Side-chain edits in a minibinder against a Bacillus subtilis deacetylase

A protein surface that mixes oily side chains, charged groups and exposed backbone poses a chemical problem: a binder must displace water from it while compensating any polar group it buries. The site considered here, on N-acetyl-alpha-D-glucosaminyl L-malate deacetylase 1 from Bacillus subtilis, spreads such a mixture across helices and loops. All structures and binding effects described here come from computation, not measurement.

Target sequence: MYNADVLAFGAHSDDVEIGMGGTIAKFVKQEKKVMICDLTEAELSSNGTVSLRKEEAAEAARILGADKRIQLTLPDRGLIMSDQAIRSIVTVIRICRPKAVFMPYKKDRHPDHGNAAALVEEAIFSAGIHKYKDEKSLPAHKVSKVYYYMINGFHQPDFVIDISDTIEAKKQSLNAYKSQFIPSKDSVSTPLTNGYIEIVEAREKLYGKEAGVEYAEGFFSKRMLMLDHDVLGGEQ

Starting binder sequence: GALQEALDDAIDEAMESYLRDLMQQMWRIANAMDDAGGGDPEASARGQREFKRLLRMFNKGLADLQEHRRERRRRQ

Backbone model:
């Protein structure tokens, strides 16, 4: 049992770093316990191997300071609603016992990202049901905060997190995935090898400039946010 | 005065809107490159050239916004 502050799910390793790498590094600086769970081994990726990608993912997690990275083996391009998939994800939620869960935002051109969100949402609900049995017969756990990060795309978020002090950690974590983002003579040309880190950085810089900081990451919330700060422009 | 402040607000808003539009265009191209019709190399090359052009425009727009905000601060 980890009693994590944050559990971040991705369909494929690098998803979490693309959407919230700066935020993870920030939470770690704040002494929060952050866990990452990759749902698939990304075995259908055009570049790299499963083994290489696991090494790259472990290095990326180390760079961000995540406490643990958990690998599931749900099928790449096969993230469908099934009892087995839901039970596997519930087991991870109950092991980690997180206060907050982050997952991919569904408005994304890659079908795995929306499908991952649907699976994780079902698992969150089921994890809180006392009589729902996971793979390890763990006690129920109710997740109180549910958020979504962007992978592919640019949307108006519900809120942003200032990552000005951790943008470099984010970029270093992405660069750990050499097989995905750094072209070589043997690599297949993909959107990831053709300036993807640059567009992600530009997105975060634009959110930052709109929010009055240098860089920010954007998120969506499943539930209405309660603001507990002065919305009238600060203290006198 | 008040006229200059209103003009500065309008310029700031227009620059942010322009940057958002460029960002949307860049993501449309990035997403479409995954869909390049059956691996057409010429369509992929066109997409890459347009993406790089938009990124240059975006970076210039950011620099312009930063300069605009710096100039506003000097007037205060």
């Amino acid at each position: 049992m980890y009693n994590a502050d944050v559990l971040a799910f991705g369909a494929h390793s690098d998803d979490v770093e693309i959407g919230m790498g700066g935020t993870i590094a920030k939470f770690v600086k704040q002494e929060k316990k952050v866990m990452i769970c990759d749902l698939t081994e990304a075995e259908l990726s055009s570049n790299g191997t499963v083994s290489l990608r696991k090494e790259e993912a472990a290095e990326a997690a180390r760079i961000l300071g995540a406490d643990k990275r958990i690998q599931l083996t749900l099928p790449d391009r096969g993230l469908i609603m099934s009892d087995q998939a839901i039970r596997s994800i519930v087991t991870v939620i109950r092991i980690c016992r997180p206060k907050a869960v982050f997952m991919p935002y569904k408005k994304d051109r890659h079908p795995d990202h929306g499908n991952a969100a649907a699976l994780v949402e079902e698992a969150i609900f089921s994890a809180g049901i006392h009589k729902y049995k996971d793979e390890k017969s763990l006690p129920a756990h109710k997740v109180s905060k549910v958020y979504y990060y962007m992978i592919n795309g640019f949307h108006q978020p519900d809120f942003v997190i200032d990552i000005s002090d951790t943008i470099e950690a984010k970029k270093q974590s992405l660069n750990a995935y050499k097989s995905q983002f750094i072209p070589s003579k043997d690599s297949v040309s993909t959107p990831l090898t053709n300036g993807y880190i640059e567009i992600v950085e530009a997105r975060e810089k634009l959110y930052g400039k709109e929010a009055g900081v240098e860089y920010a990451e954007g998120f969506f919330s499943k539930r209405m946010l309660m603001l507990d700060h002065d919305v009238l422009g600060g203290e006198q | 005065g008040a006229l200059q402040e209103a003009l500065d607000d309008a310029i700031d808003e227009a620059m942010e809107s322009y940057l958002r539009d460029l960002m949307q265009q860049m993501w449309r191209i990035a997403n479409a490159m995954d869909d390049a019709g059956g691996g057409d190399p010429e369509a992929s090359a066109r997409g890459q050239r347009e993406f790089k052009r938009l990124l240059r425009m975006f970076n210039k727009g950011l620099a312009d916004l930063q300069e605009h905000r710096r100039e506003r601060r000097r007037r205060q």

The 76-residue binder meets the target with two helices. Each step edits the parent sequence, meaning the best design so far, and is judged against it.

Bearing the A30M substitution, the binder is predicted to bind the target more strongly. Alanine at this position in the first helix only grazes target P191, whereas methionine rests against target P191, Y196 and I199. Its long, flexible side chain probably fills nonpolar space that a methyl group leaves open. Nearby, binder D35 and A36 gain hydrogen bonds to target S46 and S189, respectively. A30M enters the parent sequence.

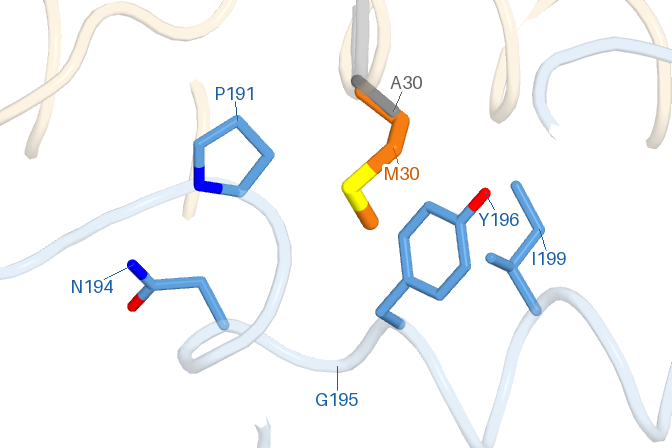
A30M beside target P191, N194, G195, Y196 and I199, with the old side chain in gray, the new one in orange and target residues in blue. Here and below, any dashes link polar atoms that lie close in one sampled model; the text goes by what most predictions agree on, which may be fewer bonds.

Introduced into the parent sequence, Q48M produces a large loss in predicted binding. Glutamine, on the second helix, hydrogen-bonds to target N194. Methionine lies against target G195 and I199 instead, and the binder adopts a different pose. The amide may help fix the binder's orientation in a way that nonpolar contact cannot. Q48 stays.

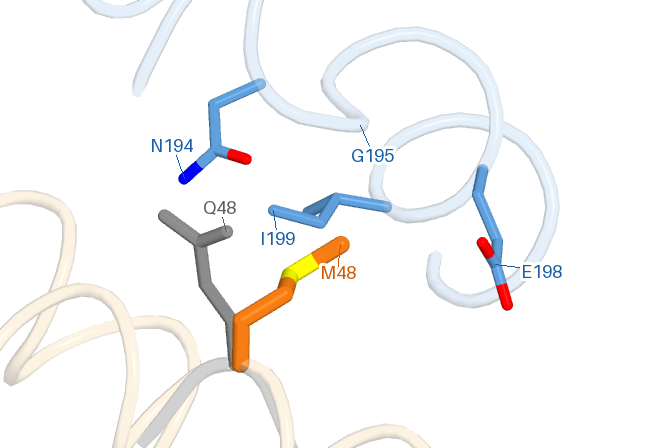
Q48M near target N194, G195, E198 and I199, with the old binder laid onto the new pose.

L62D is roughly binding-neutral in the model. Leucine on the second helix touches target K205, while aspartate forms salt bridges with target K205 and K209. The attraction may only just repay the cost of removing water from the charges and giving up the leucine contact. The edit is not kept.

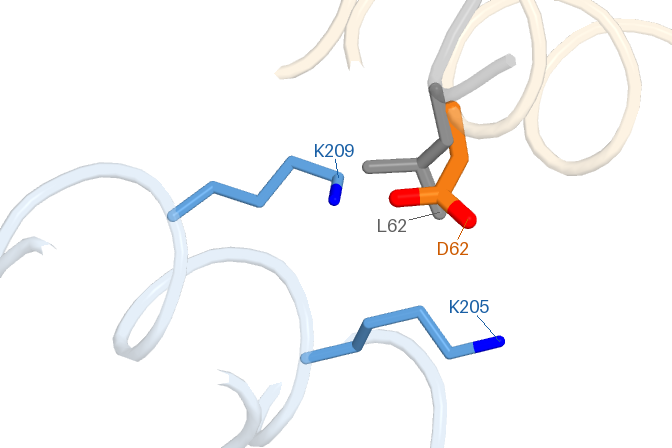
L62D with target K205 and K209.

All told, the R69Q variant is expected to bind about as well as the parent sequence. Arginine, late in the second helix, donates a hydrogen bond to the backbone of target K209, a residue that glutamine scarcely reaches. That bond appears to contribute little, and the parent sequence is unchanged.

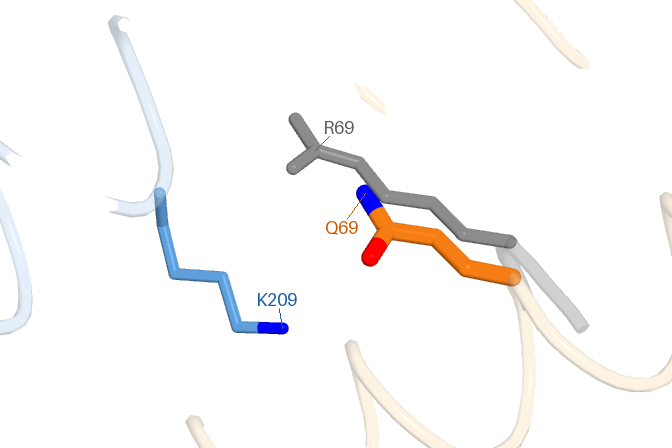
R69Q with target K209.

Upon R20K+L65Y, the complex is predicted to form less readily. On the first helix, lysine keeps arginine's salt bridge to target E210 and its contact with target F154, but no longer packs against E210. On the second, tyrosine finds no lasting partner where leucine brushed target K209. Binder R69 also loses its hydrogen bond to that lysine's backbone. Arginine's broad, flat tip may fit better than lysine's, but either edit could be responsible, and both are dropped.

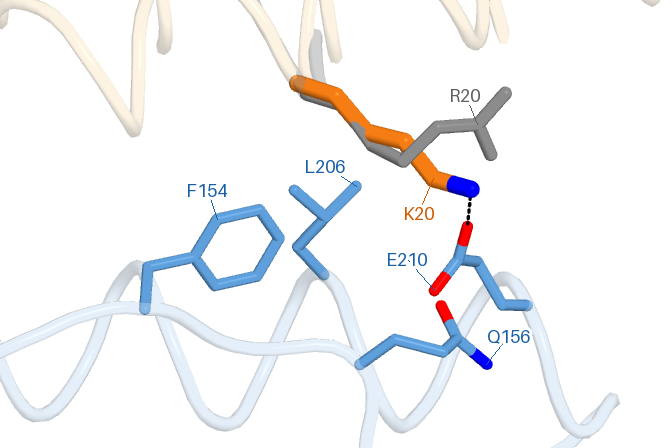
R20K among target F154, Q156, L206 and E210.

With L19F in its first helix, the binder has weaker computed binding. Both leucine and phenylalanine lean on target L206. Nearby, binder E16 and R20 lose their packing against target E210, while R20 gains a hydrogen bond to target Q156. The rigid ring may disturb its neighbors, though the contacts give no clear explanation. L19 is retained.

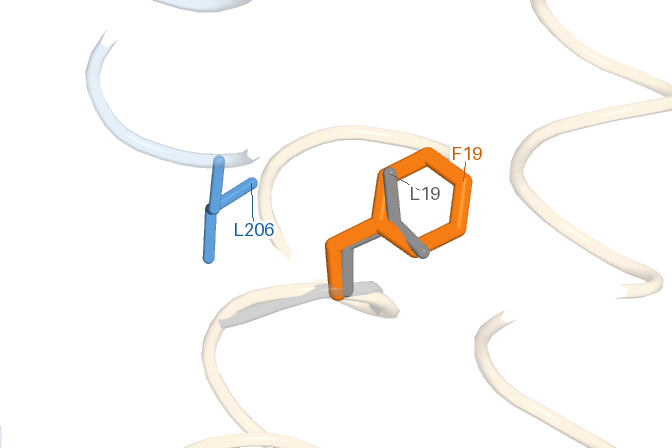
L19F with target L206.

Made in the parent sequence, N31F+G37D produces essentially no net change in predicted binding. Phenylalanine on the first helix keeps asparagine's contact with target R109 and adds target N152. In the binder's loop, aspartate skims target S189 and T190, where glycine had no stable contact. Binder D34 gains a salt bridge to R109, but binder M33 loses its hold on target P191 and N194, so gains and losses may cancel. Neither edit is carried forward.

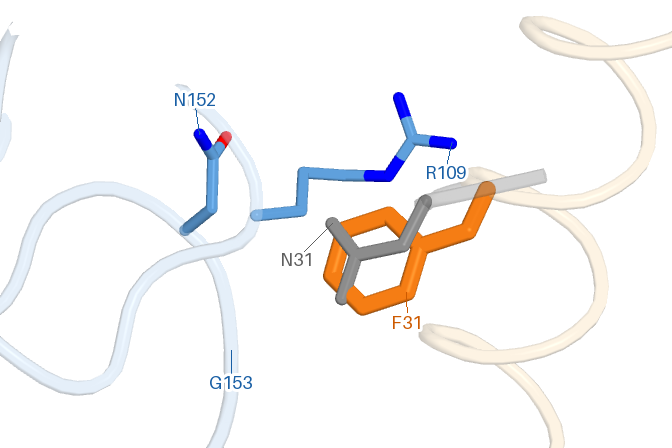
N31F beside target R109, N152 and G153.

M30A+P41D is a predicted loss for binding. Returning to alanine gives up methionine's packing against target P191, Y196 and I199, leaving only faint contact with P191 and I199. Binder position 41, in the second helix, does not engage the target as either residue. The lost packing is the likelier cause, although this step alone cannot separate the edits. Both are rejected.

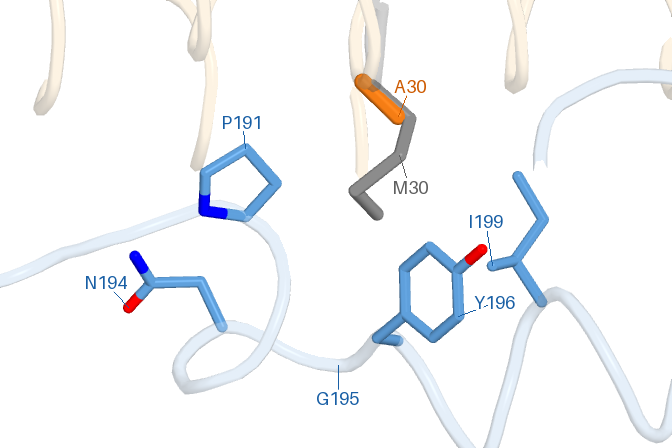
M30A beside target P191, N194, G195, Y196 and I199.

Overall, the D21E variant binds much like the parent sequence in the model. Neither acid at this first-helix position has a persistent target contact, so lengthening the side chain while keeping its charge plausibly leaves the interface alone. D21 remains.

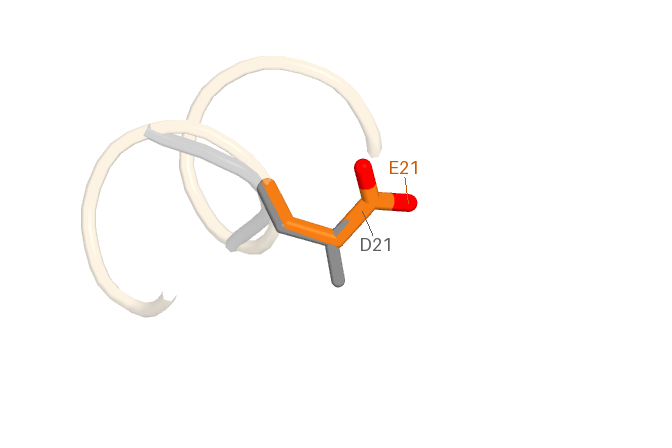
D21E, with no target residue close enough to be drawn.

With D12E+E16L, the complex is expected to form slightly more readily. Both positions lie in the first helix, and residue 12 makes no sustained target contact before or after. Binder E16 sits against target E210, placing negative charges side by side, while leucine is uncharged and only lightly touches target L206 and E210. Relief of that repulsion is a reasonable explanation, though neither edit is tested alone. Both join the parent sequence.

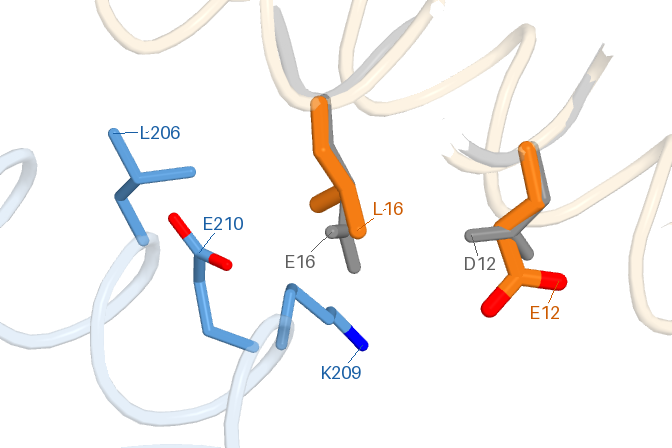
D12E+E16L, with target L206, K209 and E210.

Carrying D34L+Q66E, the binder is predicted to hold the target more tightly. Aspartate near the end of the first helix makes only glancing contact with target S189, T190 and P191. Leucine settles against target R109, P191, L192 and Y196, a largely nonpolar set of neighbors, and binder D35 forms a salt bridge with R109 while giving up its hydrogen bond to target S46. On the second helix, glutamine had no steady partner, whereas glutamate pairs with target K209, albeit near the like-charged target E214. Nonpolar burial and charge pairing may both help, and their shares cannot be separated. Both edits are kept.

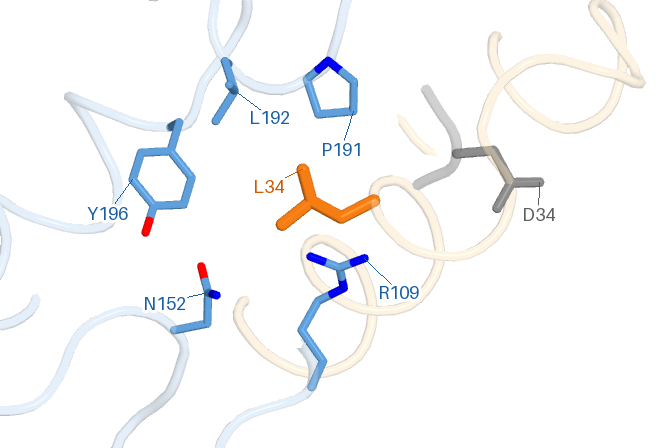
D34L among target R109, N152, P191, L192 and Y196.

Introduced into this parent sequence, W27F+L34W produces a loss in computed binding. Binder W27, in the first helix, spans target loop residues N152, G153 and F154 and target helix residues Y196, I199, V200 and R203. The smaller phenylalanine no longer reaches Y196 or V200. Tryptophan at binder position 34 also loses leucine's contact with Y196 despite its size, and binder Q24 loses its hydrogen bond to the F154 backbone. A poorer fit around Y196 could account for the result, through either edit or both. Neither is kept.

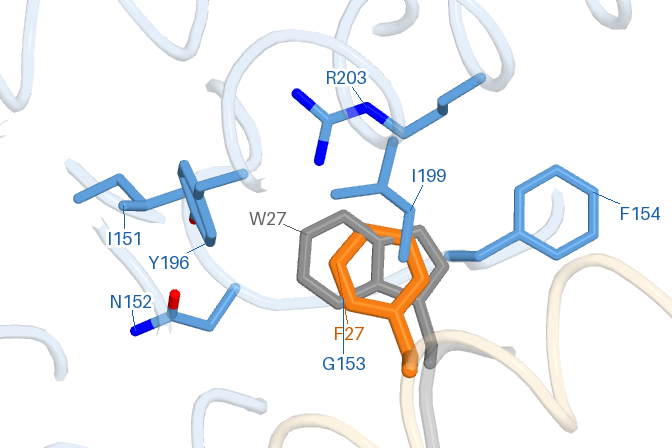
W27F among target I151, N152, G153, F154, Y196, I199 and R203.

M30A on its own is a loss for predicted binding. Methionine here lies against target G195, Y196 and I199, while alanine just brushes target P191 and I199. Binder L34 also loses contact with Y196, and the hydrogen bond from binder Q24 to target F154 disappears. This isolates the value of methionine, suggests that it supports neighboring contacts, and makes it a sufficient explanation for the M30A+P41D result. M30 stays.

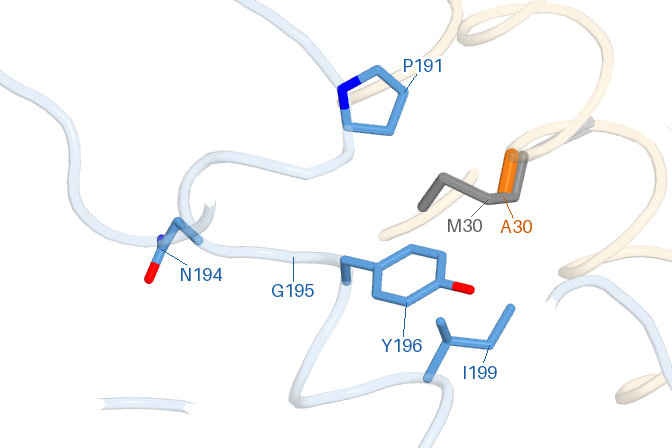
M30A with target P191, N194, G195, Y196 and I199.

All told, the W27L variant is predicted to bind more weakly. Leucine keeps contact with target G153, F154 and I199 but loses target N152, Y196, V200 and R203. As with phenylalanine, a smaller hydrophobic side chain seems unable to cover the surface that tryptophan's fused rings span. W27 is retained.

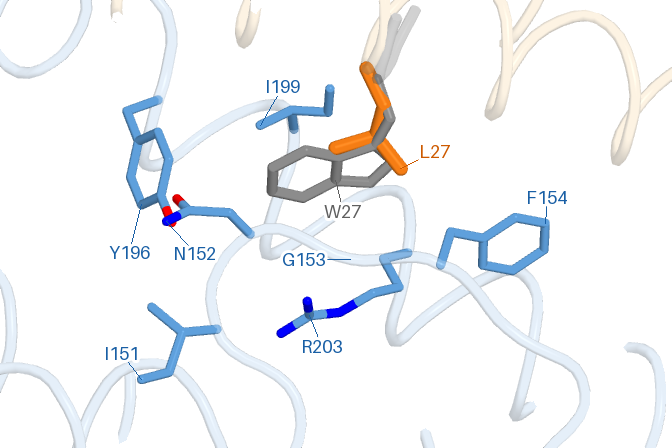
W27L among target I151, N152, G153, F154, Y196, I199 and R203.

The best design of the series carries D12E+E16L+A30M+D34L+Q66E. It is predicted to bind far more strongly than the starting binder, and its interface is modelled with confidence.

Final binder sequence: GALQEALDDAIEEAMLSYLRDLMQQMWRIMNAMLDAGGGDPEASARGQREFKRLLRMFNKGLADLEEHRRERRRRQ

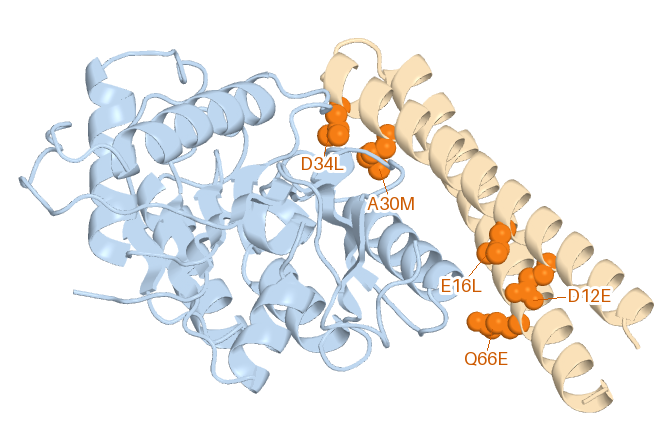
The whole final complex, with the target in pale blue, the binder in pale orange and the side chains that differ from the start as orange spheres.

Against this target, the predictions favor a hydrophobic strip along the binder's first helix: tryptophan at 27 spanning the target's F154 loop and Y196 helix, methionine at 30 against target Y196 and I199, and probably leucine at 34 beside target P191 and L192. Binder L19, M23, M26, F51 and F58 extend this surface across target I199, A202 and L206, though only L19 among them is varied.

Around that strip, the predictions favor a hydrogen-bonding glutamine at binder position 48, facing target N194. Paired edits lend more tentative support to arginine at 20 and an uncharged residue at 16 near target E210, and to glutamate at 66 near target K209. Binder positions 21, 31, 37, 62 and 69 tolerate the changes tried without clear benefit. The changes to avoid, by these predictions, are shrinking binder residue 27 or 30, enlarging L19 to phenylalanine and, above all, trading the amide of Q48 for a nonpolar methionine.